# Editing a minibinder against the GlvB EIIB domain

The target is the PTS EIIB type-1 domain of GlvB, a phosphotransferase enzyme IIB component from Shigella flexneri.

Target sequence: LDQAAGILQALGGVGNISSINNCATRLRIALHDMSQTLDDEVFKKLGAHGVFRSGDAIQVIIGLHVSQLREQLDSLINSHQSA

Starting binder: SDKYIEEAKEILKKAVELYNNGDDDEEEYADMLIDALVIVGKSKDQKEKKEMIKLIKKYAKEVSPNKAKAIEELANAPEINEKAVQKAINLIQN

A model of the two together, with the target as the first chain:
Amino acid sequence: LDQAAGILQALGGVGNISSINNCATRLRIALHDMSQTLDDEVFKKLGAHGVFRSGDAIQVIIGLHVSQLREQLDSLINSHQSA
Amino acid sequence: SDKYIEEAKEILKKAVELYNNGDDDEEEYADMLIDALVIVGKSKDQKEKKEMIKLIKKYAKEVSPNKAKAIEELANAPEINEKAVQKAINLIQN
Repeated sequence: LDQAAGILQALGGVGNISSINNCATRLRIALHDMSQTLDDEVFKKLGAHGVFRSGDAIQVIIGLHVSQLREQLDSLINSHQSA
Repeated sequence: SDKYIEEAKEILKKAVELYNNGDDDEEEYADMLIDALVIVGKSKDQKEKKEMIKLIKKYAKEVSPNKAKAIEELANAPEINEKAVQKAINLIQN
């Protein structure tokens, strides 16, 4: 609950997200502007095991619950767009 | 076992399952091994940590030599820190 909202904010908010996907253990996120993301330590305090950036893509190591987290992120993004 | 060791064990079990079933390719498998190493690195149980690192190195032998080397270098690093992990990820994905 707080994890998804915190990660969304750490990514620079809904407007900064181009796409969200996941593999079995990681979020894989394309961003519009990497400089809007918060420091890796913010992600780690939110429960991420690691954060890796390359170009406009960011990968966040979550673990096997990543699908549930991605669904929560999708819900928050939908809620923002519907508001 | 502490929570990090247990989480890493579940990730390894899933990695083997997905790879053997053909659901994941070797890059995805290698990525999961790296993630298991990152999580193991957080454990305070030094005995279990060493055993898990040894197991992950065994699993890494299933992939191509380039990817296996990347995982082994991370596993053998003095500390599984962000710099070491980034290096391994770059080697796997390039």

All structures and outcomes described here are computed predictions, and none has been tested by experiment.

## Step 1: Glu82→Leu

Glu82, in the binder's helix 5, forms a salt bridge with target Lys44 but lies near the like charge of target Asp40. With leucine there, predicted affinity is essentially unchanged, and the starting design remains the reference, the best design so far. Leu82 rests against target Phe52, so nonpolar contact and relief from repulsion may offset the lost bridge.

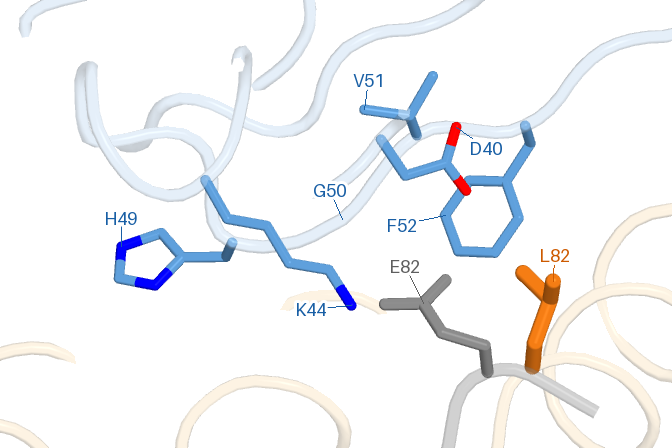
Glu82→Leu near target Asp40, Lys44 and Phe52, with the old side chain gray, the new one orange and target residues blue. The close-ups each come from a single predicted structure, whose polar contacts are dashed; the description keeps to bonds found in a majority of the models.

## Step 2: Asp35→Ser/Gln93→Glu

Asp35, in helix 2, hydrogen-bonds to the target's Thr25, pairs with its Arg26 and touches its Ile61. Gln93, in helix 5, hydrogen-bonds to target Gln59. The pair is predicted to be tolerated, without displacing the reference. Ser35 keeps only the Thr25 contacts, while Glu93 forms salt bridges with target Arg26 and Arg28. One carboxylate may be compensating for the loss of another.

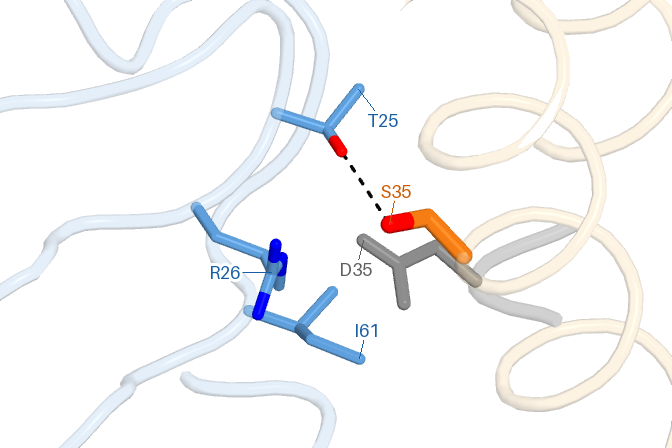
Asp35→Ser beside target Thr25, Arg26 and Ile61.

## Step 3: Glu26→Asp

The binder's Glu26, in helix 2, has no lasting contact with the target. Shortening it leaves predicted affinity about level, and the reference stands. Aspartate keeps the charge and also stays clear of the target, which probably explains the indifference.

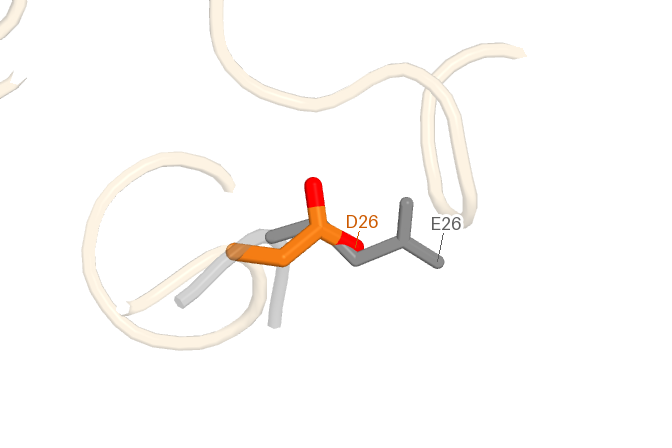
Glu26→Asp, with no target residue near enough to show.

## Step 4: Met32→Leu/Ile34→Thr

In helix 2, Met32 lies against target Ala24, and Ile34 grazes target Arg26. The calculation neither favors nor disfavors the edits, and they are not kept. Leu32 touches target Ala24 and Thr25, while Thr34 remains peripheral. Leucine seems an adequate nonpolar substitute for methionine.

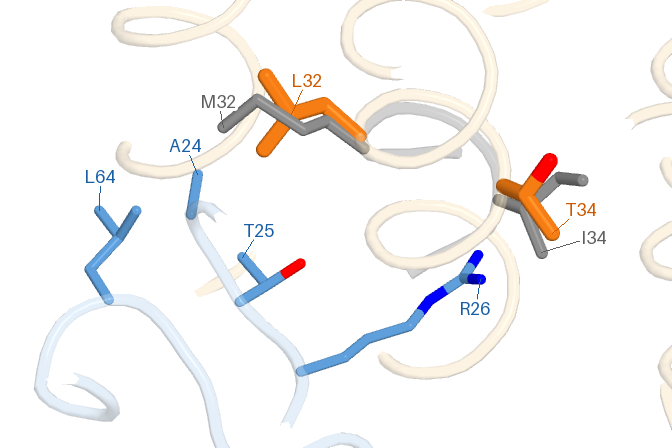
Met32→Leu/Ile34→Thr with target Ala24, Thr25, Arg26 and Leu64.

## Step 5: Asp35→Asn

This edit turns the carboxylate that pairs with target Arg26 into a neutral amide of similar size. Predicted affinity decreases sharply, so Asp35 stays. Asn35 still hydrogen-bonds to target Thr25 and touches Ile61, but the salt bridge is gone. Binder Asp31 also loses its backbone hydrogen bond to Arg26 and its bridge to target Arg28. Since shape is nearly conserved, the missing charge is the likely cause.

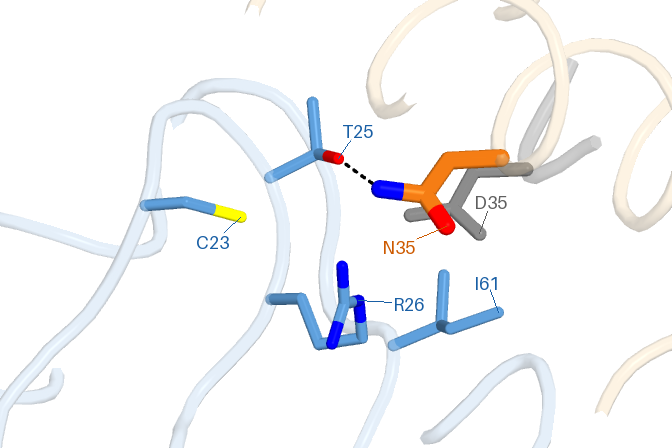
Asp35→Asn among target Cys23, Thr25, Arg26 and Ile61.

## Step 6: Asp35→Ser/Glu82→Asp

Binder Asp35 and Glu82 pair with target Arg26 and Lys44, respectively. The combined edit is disfavored by the calculation and is set aside. Asp82 preserves the Lys44 bridge, but Ser35 releases Arg26. Unlike step 2, no new acid arrives beside the arginines, which may account for the difference.

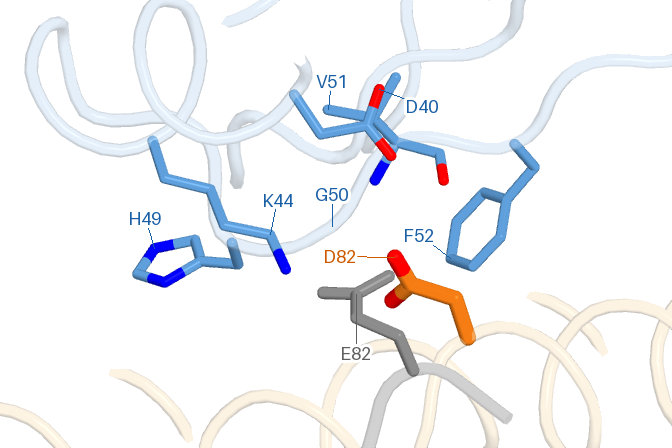
Glu82→Asp near target Asp40, Lys44 and Phe52.

## Step 7: Met32→Tyr/Ile39→Gln

Met32 and Ile39, both in helix 2, present nonpolar surfaces to target Ala24 and His49, respectively. Replacing them is predicted to be severely damaging, and the reference is retained. The binder can no longer be placed reliably on the target, so its contacts cannot be read. Crowding by tyrosine or the polarity of glutamine could be responsible.

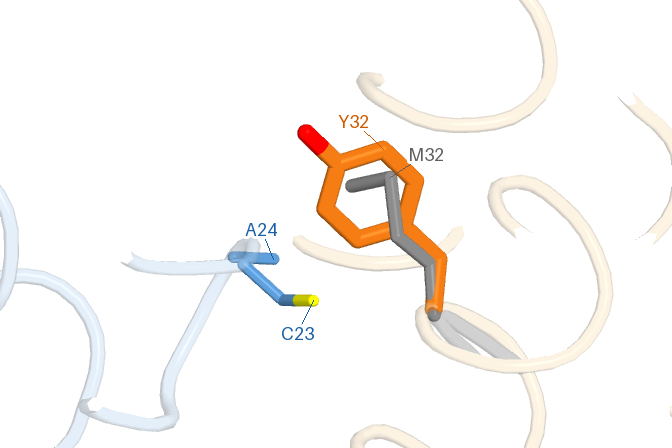
Met32→Tyr near target Cys23 and Ala24, with the old binder superimposed on the new pose.

## Step 8: Glu82→Asp/Gln86→Arg

Along helix 5, Glu82 bridges to target Lys44 and Gln86 leans on target Phe52. Predicted affinity increases, and this variant becomes the reference. Asp82 keeps the bridge, Arg86 keeps the Phe52 contact, and binder Met32 now reaches target Thr25. Arginine's flat, charged tip often suits an aromatic ring, but the partners change little and neither edit can be credited alone.

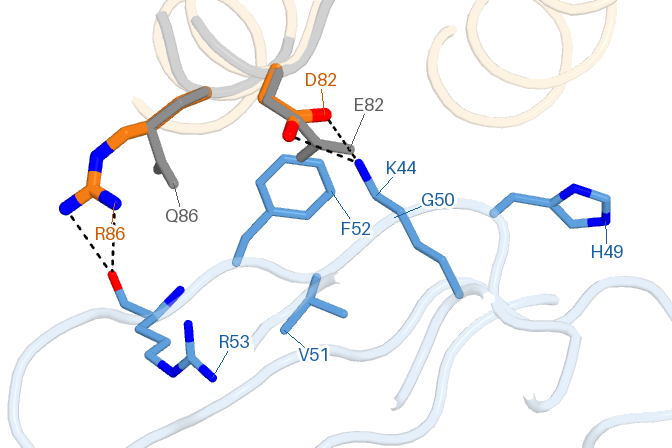
Glu82→Asp/Gln86→Arg with target Lys44, Phe52 and Arg53.

## Step 9: Asp35→Ser/Arg86→Lys

In the new reference, Asp35 still engages target Arg26, and Arg86 lies against target Phe52. The calculation strongly disfavors these edits, and neither is kept. Ser35 gives up Arg26 and Ile61, while Lys86 leaves Phe52 and only brushes target Arg53 and Ser54. Weakening separate parts of the interface together may explain the size of the loss.

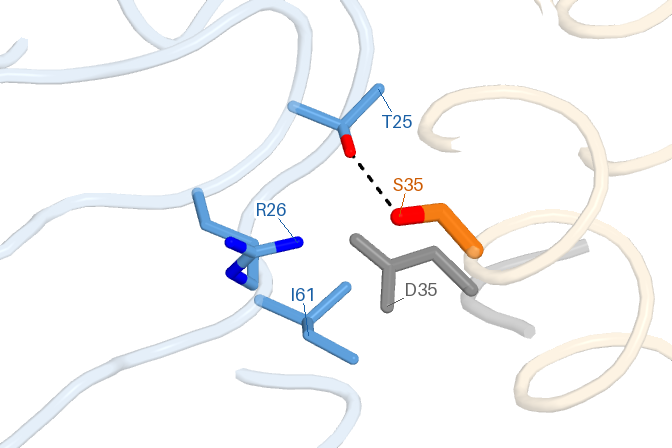
Asp35→Ser facing target Thr25, Arg26 and Ile61.

## Step 10: Lys42→Ser

Lys42, in helix 2, hydrogen-bonds to the side chain and backbone of target His49. Serine is predicted to be tolerated, with no gain to change the reference. Ser42 makes no persistent target contact, suggesting that lysine's bonds add little, perhaps because water competes for them.

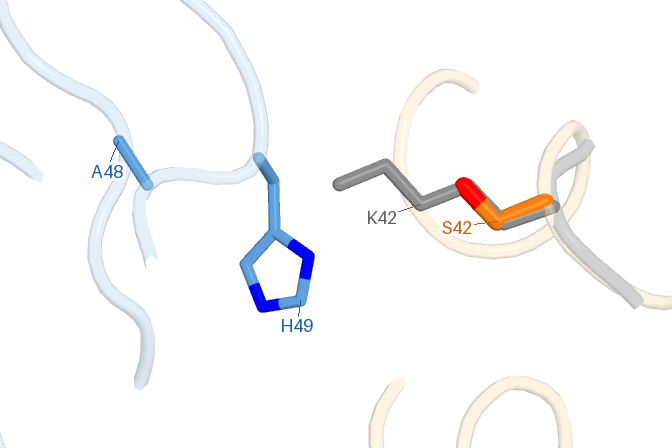
Lys42→Ser beside target Ala48 and His49.

## Step 11: Asp24→Ile

Binder Asp24 sits in a loop and has no regular partner on the target. Predicted affinity hardly moves, and the edit is dropped. Isoleucine finds no partner either, probably why so different a side chain matters so little.

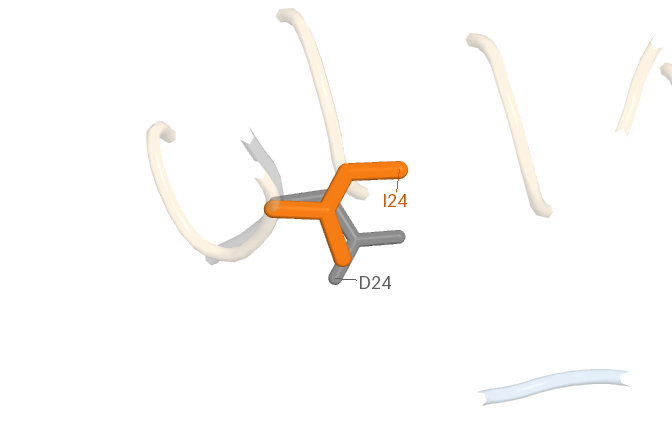
Asp24→Ile, with no target residue within drawing range.

## Step 12: Glu6→Lys/Asn90→Asp

Neither Glu6 in helix 1 nor Asn90 in helix 5 consistently touches the target. The calculation is indifferent to the pair, so the reference holds. Lys6 and Asp90 are likewise unengaged, and their charges may be too distant to count.

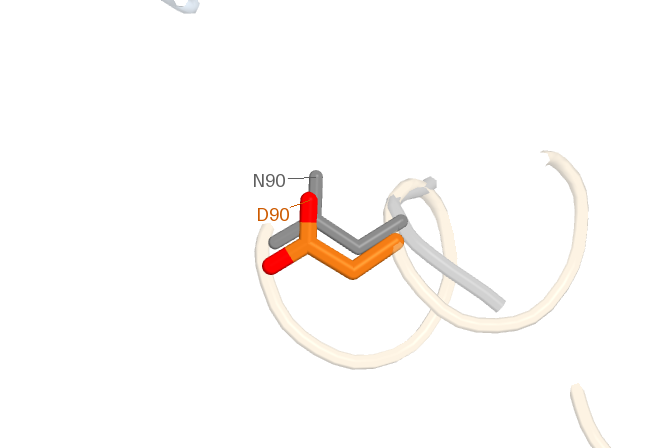
Asn90→Asp, with no target residue close enough to appear.

## Step 13: Glu7→Lys/Arg86→Glu

Glu7, in helix 1, hydrogen-bonds to target His49, while Arg86 contacts target Phe52. Reversing both charges brings a large decrease in predicted affinity, and the variant is discarded. Lys7 only skims His49, and Glu86 scarcely reaches Phe52. Lysine's side chain cannot accept a hydrogen bond as glutamate's does, and a carboxylate suits an aromatic face poorly, so either edit could contribute.

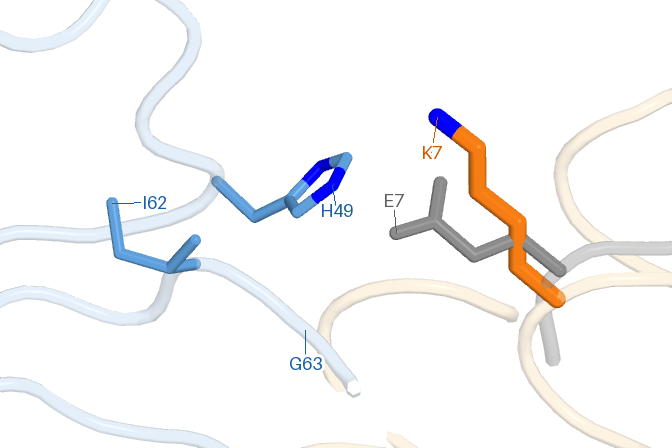
Glu7→Lys near target His49, Ile62 and Gly63.

## Step 14: Ile34→Val/Leu91→Val

Ile34 makes only glancing contact with target Arg26, and Leu91, in helix 5, has no stable target contact. The smaller side chains are predicted to be advantageous, and both enter the reference. Val34 still just grazes Arg26, and Val91 remains unengaged. The contacts do not explain the gain, though altered packing within the binder is possible.

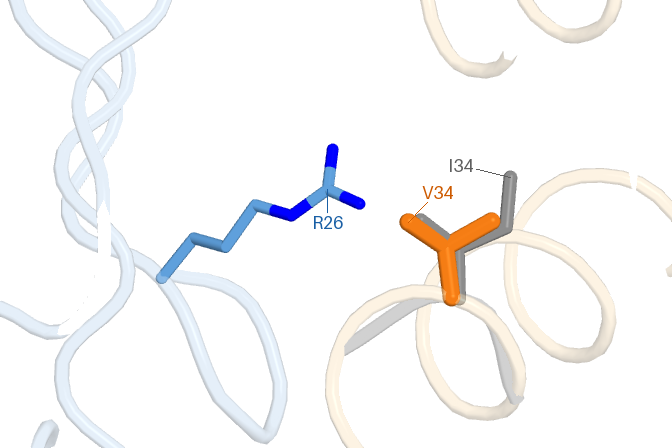
Ile34→Val next to target Arg26.

## Step 15: Ile11→Leu/Gln93→Tyr

Ile11, in helix 1, nestles against target Thr25 and Leu64, and Gln93 hydrogen-bonds to target Gln59. This combination is strongly disfavored by the calculation and goes no further. Leu11 keeps the same neighbors, Tyr93 bonds to target Arg28 instead, and binder Asp31 loses its backbone bond to target Arg26. Leucine's different branching or tyrosine's bulk may disturb the fit.

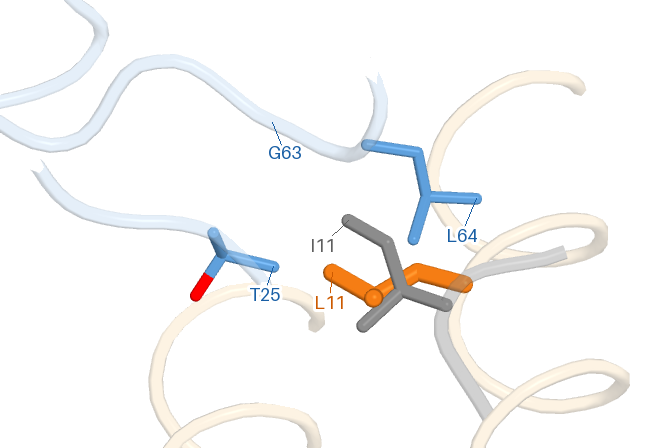
Ile11→Leu against target Thr25, Gly63 and Leu64.

## Step 16: Gln93→Glu

Gln93, the hydrogen-bond partner of target Gln59, is now edited alone. Predicted affinity increases slightly, and the reference takes on the edit. Glu93 retains that bond and adds salt bridges to target Arg26 and Arg28. The added charge probably supplies the benefit, perhaps tempered by the cost of shedding water.

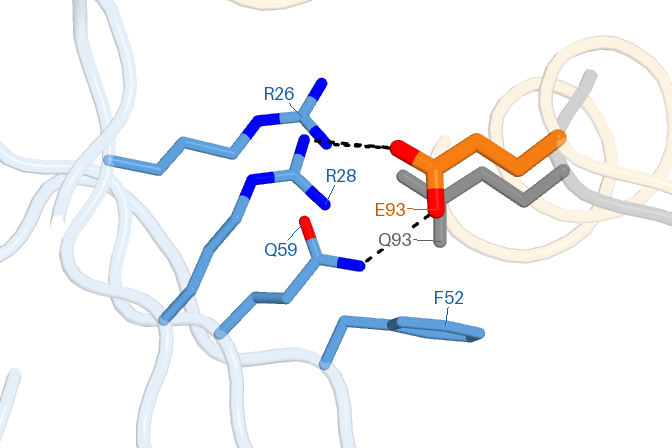
Gln93→Glu with target Arg26, Arg28, Phe52 and Gln59.

## Step 17: Asp31→Asn/Leu55→Lys

Asp31, in helix 2, bridges to target Arg26 and Arg28, whereas Leu55, in helix 3, lies outside the interface. The edits are predicted to be tolerated but are not carried forward. Asn31 loses the bridges yet hydrogen-bonds to Arg26 through backbone and side chain, and Lys55 finds no target partner. With binder Asp35 and Glu93 serving the arginines, this charge may be dispensable.

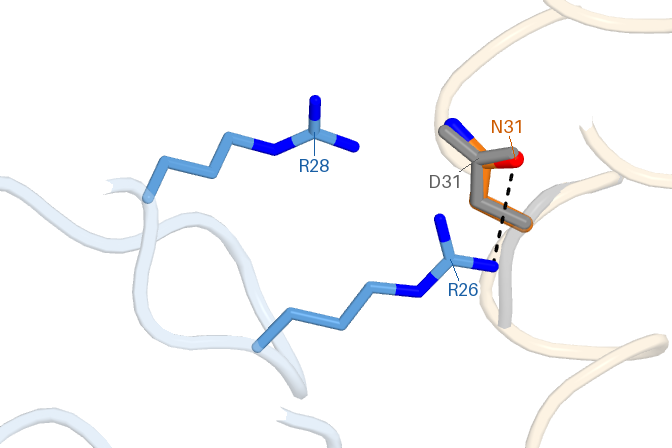
Asp31→Asn beside target Arg26 and Arg28.

## The resulting design

The best design is that of step 16, carrying Ile34→Val/Glu82→Asp/Gln86→Arg/Leu91→Val/Gln93→Glu. The calculation favors it greatly over the start, and its interface is modelled with confidence.

Final binder: SDKYIEEAKEILKKAVELYNNGDDDEEEYADMLVDALVIVGKSKDQKEKKEMIKLIKKYAKEVSPNKAKAIEELANAPEINDKAVRKAINVIEN

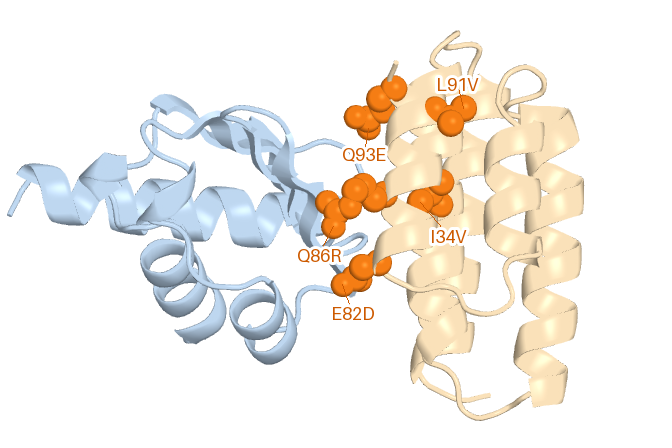
The final complex, with the target pale blue, the binder pale orange and side chains that differ from the start as orange spheres.

## What the target asks of a binder

The predictions favor acidic side chains around target Arg26 and Arg28. Binder Asp35 is the clearest case, since even its amide counterpart is strongly disfavored. Its charge is lost without penalty only when Glu93 arrives at the same time. Glu93 alone helps slightly, and with both acids present, position 31 appears to accept asparagine.

Around this charged center, the favored designs keep nonpolar contacts: binder Ile11 on target Thr25 and Leu64, Met32 on target Ala24, Val38 and Ile39 on target His49, and Ile89 on target Phe52. Leucine also appears acceptable at position 32. Binder Glu7 supplies a hydrogen bond to His49, and Arg86 against Phe52 is favored jointly with Asp82 near target Lys44. Valines at binder positions 34 and 91 help as a pair for reasons that remain unclear, while positions 24, 26 and 42 tolerate the edits tried.

The predictions argue against neutralizing Asp35 without compensation. They also disfavor Met32→Tyr/Ile39→Gln, Ile11→Leu/Gln93→Tyr and the charge reversals Glu7→Lys/Arg86→Glu, although each of these warnings applies to the pair rather than to either edit alone.